A binder to this site must cover a patch of greasy side chains while also accommodating the polar groups around it, including a charged lysine and stretches of exposed backbone. Burying hydrocarbon is generally favorable, but a polar group that gives up its water needs a new partner. The target is a stress-response A/B barrel domain-containing protein, and the binder is a nanobody of 125 residues. All structures and binding effects described here are computed predictions rather than measurements.

Target sequence: MPVKHIVLFKFKADAGDDKISAVKDGLLALKPSLPGILDMSFGATFMHDRAQGYTHALVVDLKDKDALTEYAGNADHVAVITNHIKPNLDAPPLAMDYEF

Starting nanobody: QVQLVESGGGLVQAGGSLRLACIASGRTDSLGSMAWFRQAPGKEREFVAAISLSLGVTYYGESVKGRFTISRDNAKNTVYLQMNRLKPEDTAVYFCAASWFDYSRKLKPEDADFWGQGTQVTVSS

The predicted pose of the binder on its target:
Amino acid sequence: MPVKHIVLFKFKADAGDDKISAVKDGLLALKPSLPGILDMSFGATFMHDRAQGYTHALVVDLKDKDALTEYAGNADHVAVITNHIKPNLDAPPLAMDYEF
Amino acid sequence: QVQLVESGGGLVQAGGSLRLACIASGRTDSLGSMAWFRQAPGKEREFVAAISLSLGVTYYGESVKGRFTISRDNAKNTVYLQMNRLKPEDTAVYFCAASWFDYSRKLKPEDADFWGQGTQVTVSS
Repeated sequence: MPVKHIVLFKFKADAGDDKISAVKDGLLALKPSLPGILDMSFGATFMHDRAQGYTHALVVDLKDKDALTEYAGNADHVAVITNHIKPNLDAPPLAMDYEF
Repeated sequence: QVQLVESGGGLVQAGGSLRLACIASGRTDSLGSMAWFRQAPGKEREFVAAISLSLGVTYYGESVKGRFTISRDNAKNTVYLQMNRLKPEDTAVYFCAASWFDYSRKLKPEDADFWGQGTQVTVSS
């Protein structure tokens, strides 16, 4: 069963565009190296009033739950978290996962 | 913030068993991973075991594989480390760690966002 992996981020108000671009570029670069990734997108919300302070979303379509496990443990993915995501976060991310 | 409190440490003879518990409080619904590390005197912190809180997948350090089991009780926000067939070289302070992110792999100390104060485990020969 394919998996939809959804992550919402609250980035710090002073996180510069270059820092957020590094997050996006690092995450999207994972798709060619991880064949279990069916699709990926990352973007800023344009609807702030209902976003509850979240600023950006990542959506990843994965082949199955095993692919999700491989994605979560991937060294390049972890490097994006450590070097680009964590330093710019204002709150823990919110994550949801479902099969489709 | 998340606070982590370890318990269950103590003195045990070689070949014995102990069960450590780590109770998380605060914003625990934001945690993606929890882990155990240990530090013997004069040594670096060593990875022991980790659990992905969303996927339930577990990981173990080579020196404890087959002897230690990490598990979770969602109702109590508690993670356990069952330590069987203990050896004198298992003597250390055992630390609970947690991260906002779900690391489906062995954790490094820098992956942890929160640390407990530690609980002493002493294995006598």

Numbering runs sequentially along each chain, without an antibody scheme. At the start, the binder's CDR3 loop makes most of the contacts. Its Trp100 lies against target Leu89, Ala91, Pro92 and Pro93, all loop residues, and its Phe101 reaches from that loop to the neighboring helical surface. Binder Tyr103, Asp111 and Asp113 gather around target Lys86. Each mutant is made from the best design so far, called the parent sequence, and is compared with it.

If Y103R+D113N is made, binding is predicted to suffer. In the parent sequence, binder Tyr103 rests on target Val78 and hydrogen-bonds to Lys86, while binder Asp113 forms a salt bridge with that lysine. The mutant cannot be placed reliably on the target, so its contacts are unknown. Adding a positive charge and removing a negative one near a lysine is plausibly unfavorable, though the two effects cannot be separated.

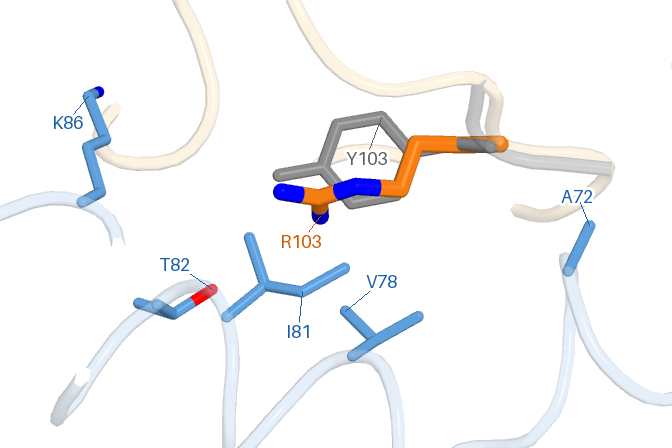
Y103R beside target Val78, Ile81 and Lys86, with the old side chain gray, the new one orange and target residues blue. Each close-up shows one of several predicted models, with close polar atoms joined by dashes; some don't hold up in repeat predictions, and the text doesn't count them.

The predicted effect of Y103K is strongly unfavorable for binding. Again no trustworthy bound structure emerges. Lysine lacks the broad ring that tyrosine lays on target Val78, and it may repel target Lys86 where tyrosine offers a hydrogen bond.

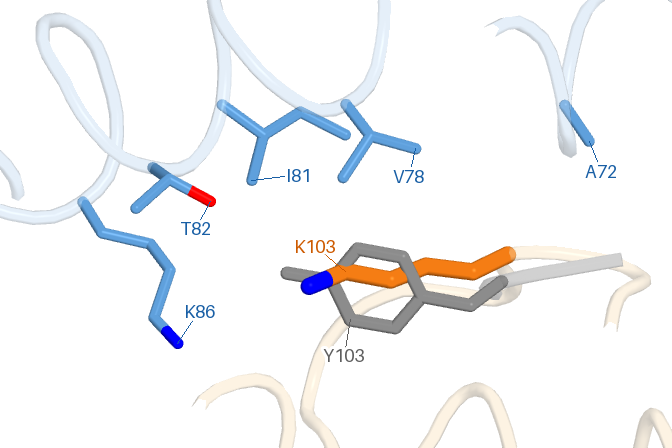
Y103K with target Ala72, Val78, Ile81, Thr82 and Lys86.

With F101Y+S104A, affinity for the target is expected to decrease. Binder Phe101 ordinarily sits among target Ile81, Ile85, Lys86, Leu89 and Pro93, and binder Ser104 touches target Ala72. The mutant, whose placement is uncertain, adds a hydroxyl in largely nonpolar surroundings and removes one elsewhere. Either change could be responsible, and the starting design remains the parent sequence.

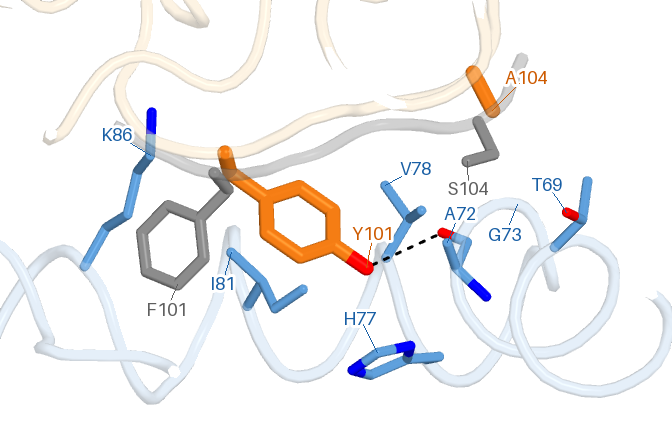
F101Y+S104A among target residues including Thr69, Ala72, Ile81 and Lys86.

Modelled engagement of the target by the R105A mutant stays about the same. Binder Arg105 leans on target Val78, whereas the short alanine only grazes Gly73. Losing so much side chain at no evident cost suggests that the arginine contributes little on balance. The replacement is not kept.

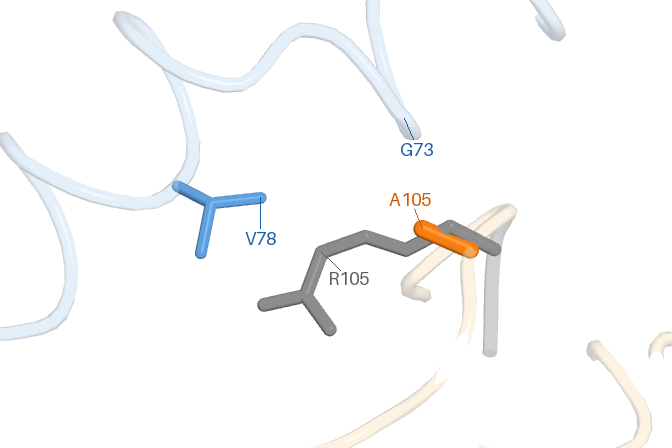
R105A with target Gly73 and Val78.

Consider D102T, which greatly raises predicted affinity relative to the parent sequence. Binder residue 102 hardly touches target Ala72, whether it is aspartate or threonine, and the contact changes appear elsewhere. Binder Ser104 gains a hydrogen bond to the backbone of target Thr69, and its own backbone now bonds to that of Ala72. Meanwhile binder Leu55, in CDR2, loses its contact with target Thr69.

One reasonable inference is that threonine, which branches close to the main chain, favors a CDR3 shape that seats Ser104 better. Removing a charge from the edge of the interface may also lower the cost of shedding water. D102T joins the parent sequence.

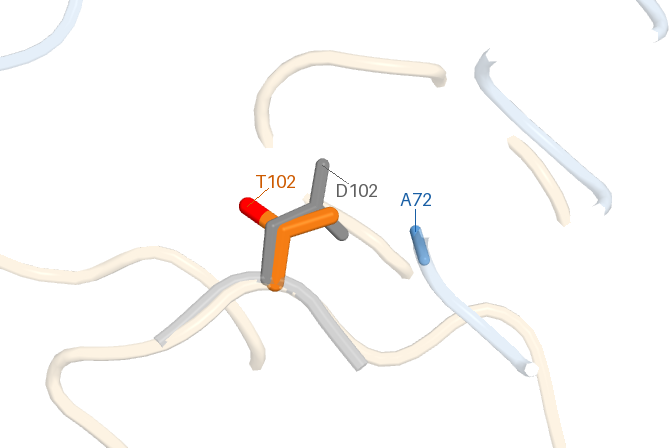
D102T beside target Ala72.

In the prediction, R105S+L107M leaves the binder about as sticky toward the target as before. Binder Ser105 contacts target Gly73 where the arginine contacts Val78, and neither leucine nor methionine at binder position 107 makes a lasting contact. This agrees with the tolerance of alanine at position 105. Neither replacement is carried forward.

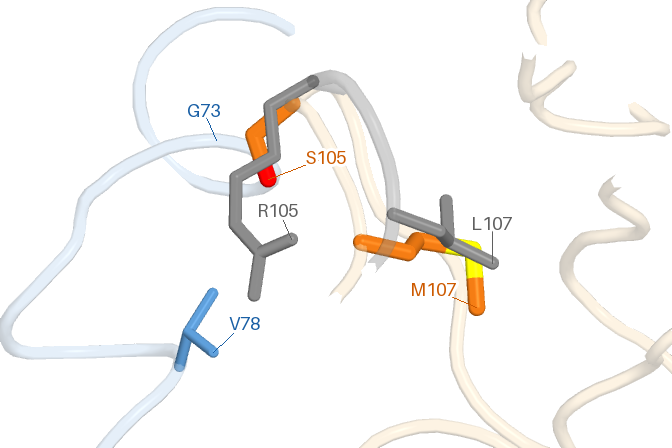
R105S+L107M with target Gly73 and Val78.

If D113E is made, computed binding improves. Binder Asp113 already forms a salt bridge with target Lys86, and glutamate preserves it while also lying against the lysine. The charge is unchanged, so the benefit probably comes from the extra methylene group, which may let the carboxylate reach its partner more comfortably. The parent sequence now carries D102T+D113E.

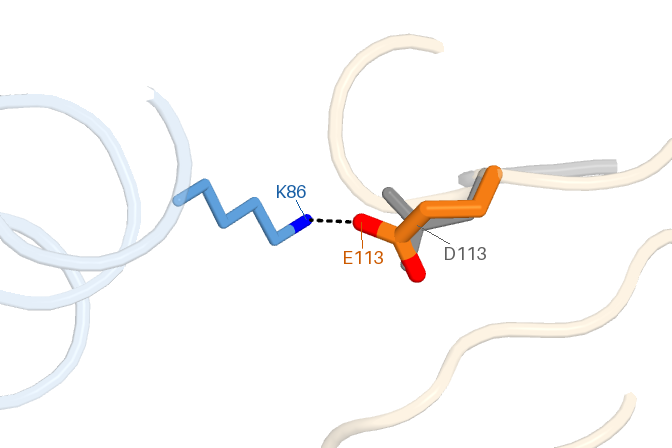
D113E beside target Lys86.

For F101Y+R105K, the predicted effect on binding is unfavorable. Binder Tyr101 still meets target Ile81, Lys86 and Pro93, but lacks the phenylalanine's contacts with Ile85 and Leu89. Binder Lys105 touches target Val78 as arginine does, and binder Ser104 loses its hydrogen bond to the target's Thr69 backbone. Position 101 is the likelier cause, given how permissive 105 appears, but a double mutant cannot establish that. The pair is dropped.

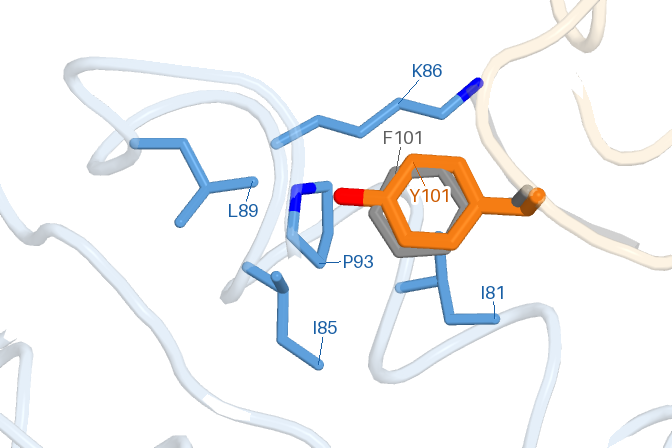
The F101Y replacement with target Ile81, Ile85, Lys86, Leu89 and Pro93.

With Y103W, affinity is expected to fall sharply. The binder's new tryptophan covers target Val78 and also reaches Ile81, but the tyrosine's hydrogen bond to Lys86 disappears. Elsewhere, the backbone of binder Glu110 picks up a hydrogen bond to that lysine, while binder Ser104 loses its backbone pairing with target Ala72. The larger ring may shift the loop, and the added contacts apparently fail to repay the lost ones. Tyr103 stays.

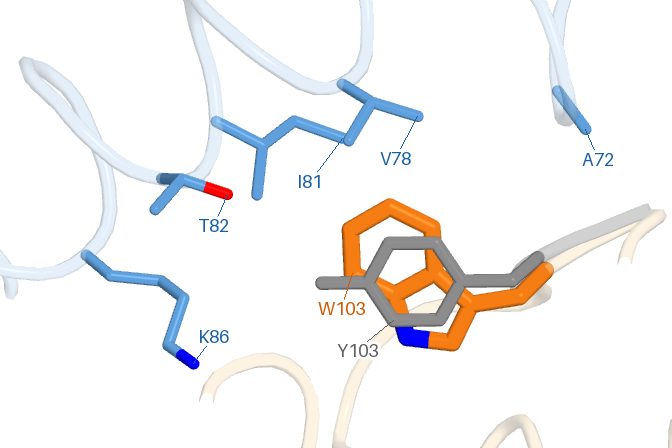
Y103W with target Ala72, Val78, Ile81, Thr82 and Lys86.

Predicted engagement of the target by the F101M mutant wanes. Methionine retains contact with target Ile81, Lys86 and Pro93 but gives up Ile85 and Leu89. Both side chains are hydrophobic, which points to shape: a thin, flexible chain probably fills this space less well than a flat, rigid ring.

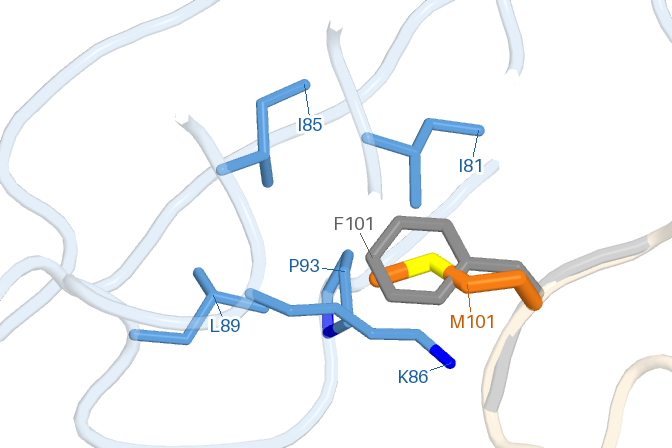
F101M with target Ile81, Ile85, Lys86, Leu89 and Pro93.

Consider S30T+Y59N, for which computed affinity is higher than that of the parent sequence. In the binder's CDR1, Thr30 sits against target Pro92 as serine does, with an extra methyl group that could suit the proline ring. In CDR2, Tyr59 only brushes target Thr69, and Asn59 has no persistent contact. Over in CDR3, binder Ser104 gains a hydrogen bond to the backbone of target Gly73, and binder Arg105 now touches that glycine too.

The local contacts do not explain this adjustment, and neither replacement can take the credit alone. Both join D102T and D113E in the parent sequence.

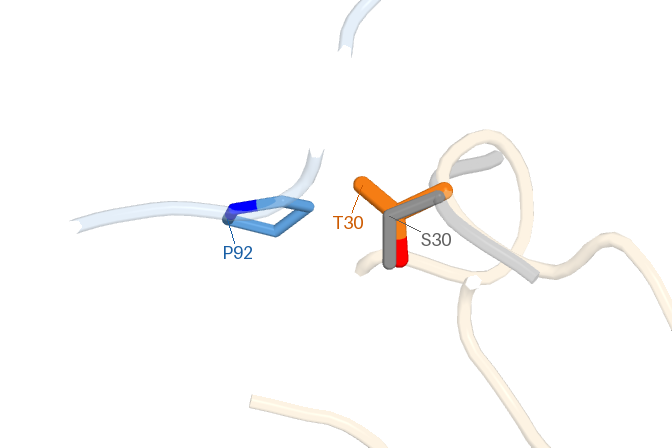
The S30T replacement beside target Pro92.

T102E is predicted to make the binder neither appreciably more nor less sticky. Glutamate, like threonine, makes only glancing contact with target Ala72. This qualifies the reading of D102T: if another acidic residue does about as well as threonine, charge removal is unlikely to be the main explanation, and branching cannot be essential. Something particular to aspartate, perhaps a carboxylate held close to the backbone, may disfavor the useful loop shape. Thr102 is retained.

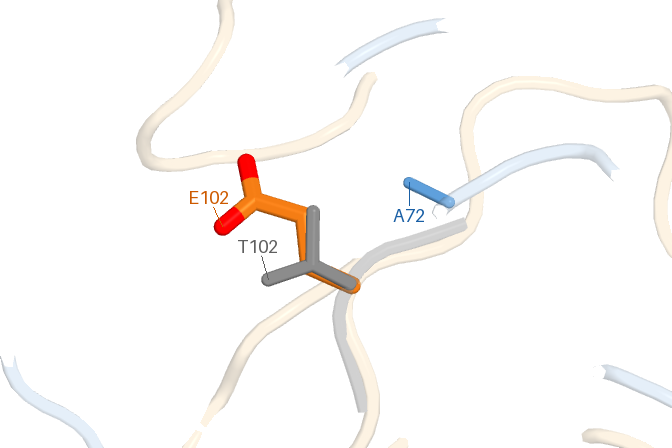
T102E beside target Ala72.

If F101Y is made on its own, modelled binding is compromised. Tyrosine again keeps target Ile81, Lys86 and Pro93 and loses Ile85 and Leu89. Here the cost can be assigned to a single added hydroxyl, which probably finds too little room or no polar partner among these aliphatic side chains. The same problem may contribute in both earlier mutants containing F101Y.

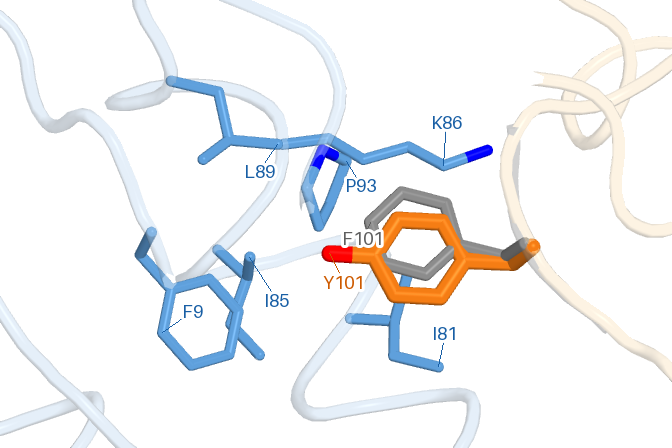
F101Y with target Phe9, Ile81, Ile85, Lys86, Leu89 and Pro93.

The computed effect of S104E is highly unfavorable for binding. In the parent sequence, binder Ser104 nestles against target Thr69 and Ala72, hydrogen-bonds to the backbones of Thr69 and Gly73, and pairs its own backbone with that of Ala72. Glutamate touches these same residues but makes none of the hydrogen bonds. Binder Leu55 also loses the contact it has by now formed with target Leu68.

A serine hydroxyl can donate a hydrogen bond to a backbone carbonyl, which a carboxylate cannot do. The longer side chain probably also holds the two main chains apart, so that polar groups go unpaired.

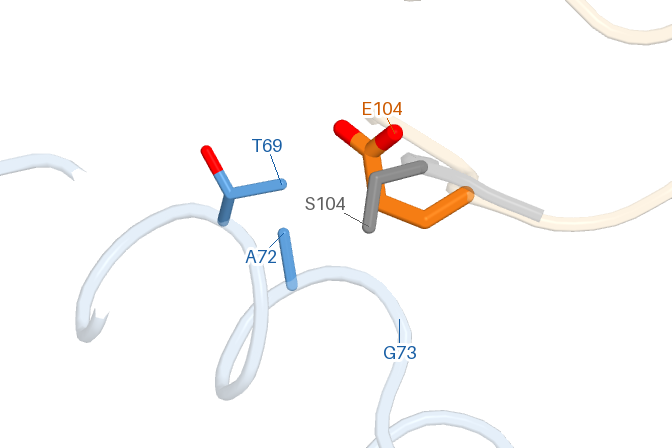
S104E with target Thr69, Ala72 and Gly73.

With F101I, affinity for the target is predicted to drop. Isoleucine reaches target Ile81 and Lys86, but no longer Ile85, Leu89 or Pro93. Its bulk lies close to the backbone, so it seems too short to span helix and loop as phenylalanine does. The parent sequence keeps Phe101.

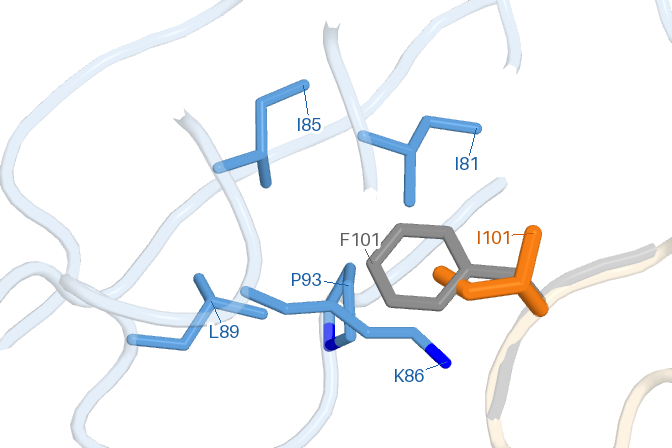
F101I with target Ile81, Ile85, Lys86, Leu89 and Pro93.

Engagement of the target by the T30Y mutant is expected to weaken. Threonine and tyrosine both rest on target Pro92, so the contacts do not account for the difference. Aromatic rings often stack well on proline, but this one may be awkward to fit among the binder's own loops.

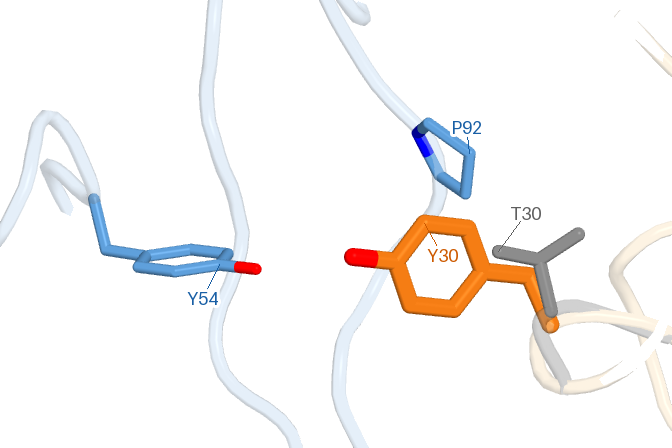
T30Y with target Tyr54 and Pro92.

Consider L55I+D111E, which lowers predicted affinity relative to the parent sequence. Binder residue 55 still contacts target Leu68, and the backbone of binder residue 111 still hydrogen-bonds to target Lys86. Altered branching at one position or added length at the other could be at fault, but the unchanged contacts offer no way to choose. Neither replacement is kept.

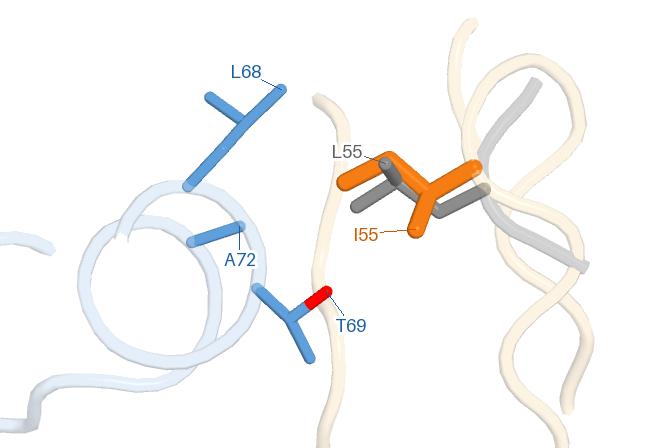
The L55I replacement with target Leu68, Thr69 and Ala72.

The best design overall carries S30T+Y59N+D102T+D113E. It is predicted to bind far better than the starting nanobody, and its interface is modelled with confidence.

Final nanobody: QVQLVESGGGLVQAGGSLRLACIASGRTDTLGSMAWFRQAPGKEREFVAAISLSLGVTNYGESVKGRFTISRDNAKNTVYLQMNRLKPEDTAVYFCAASWFTYSRKLKPEDAEFWGQGTQVTVSS

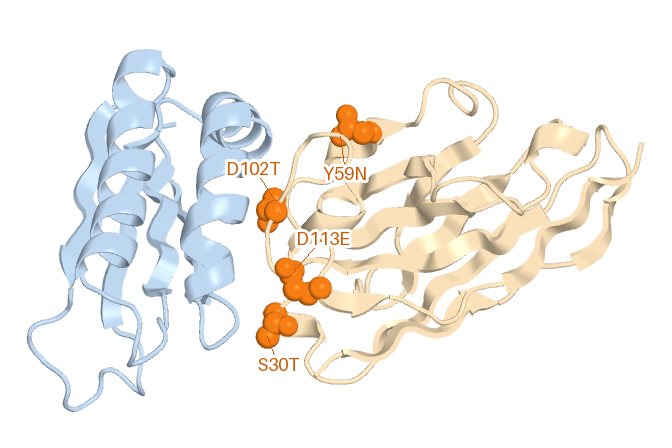
The whole final complex, with the target pale blue, the binder pale orange and the side chains that differ from the start as orange spheres.

Against this target, the predictions favor a CDR3 that covers the nonpolar patch with well-fitted aromatic rings. Binder Trp100 lies on the target loop from Leu89 to Pro93, although no mutant tests it. Binder position 101 does best with phenylalanine, which reaches target Ile85 and Leu89 where tyrosine, methionine and isoleucine do not. Position 103 favors tyrosine, with its ring on target Val78 and a hydrogen bond to Lys86; a positive charge or the bulk of tryptophan is best avoided there.

For the polar groups, the predictions favor further partners for target Lys86, namely the backbone of binder Asp111 and an acidic side chain at 113, preferably glutamate. They also favor a small hydrogen-bond donor, serine, at binder position 104 against the backbone of target Thr69, Ala72 and Gly73, and they strongly disfavor glutamate there. Nearby, binder position 102 does better with threonine than with aspartate and also accepts glutamate, while 105 tolerates small side chains. Outside CDR3, they favor binder Thr30 and Asn59 as a pair, and disfavor tyrosine at 30.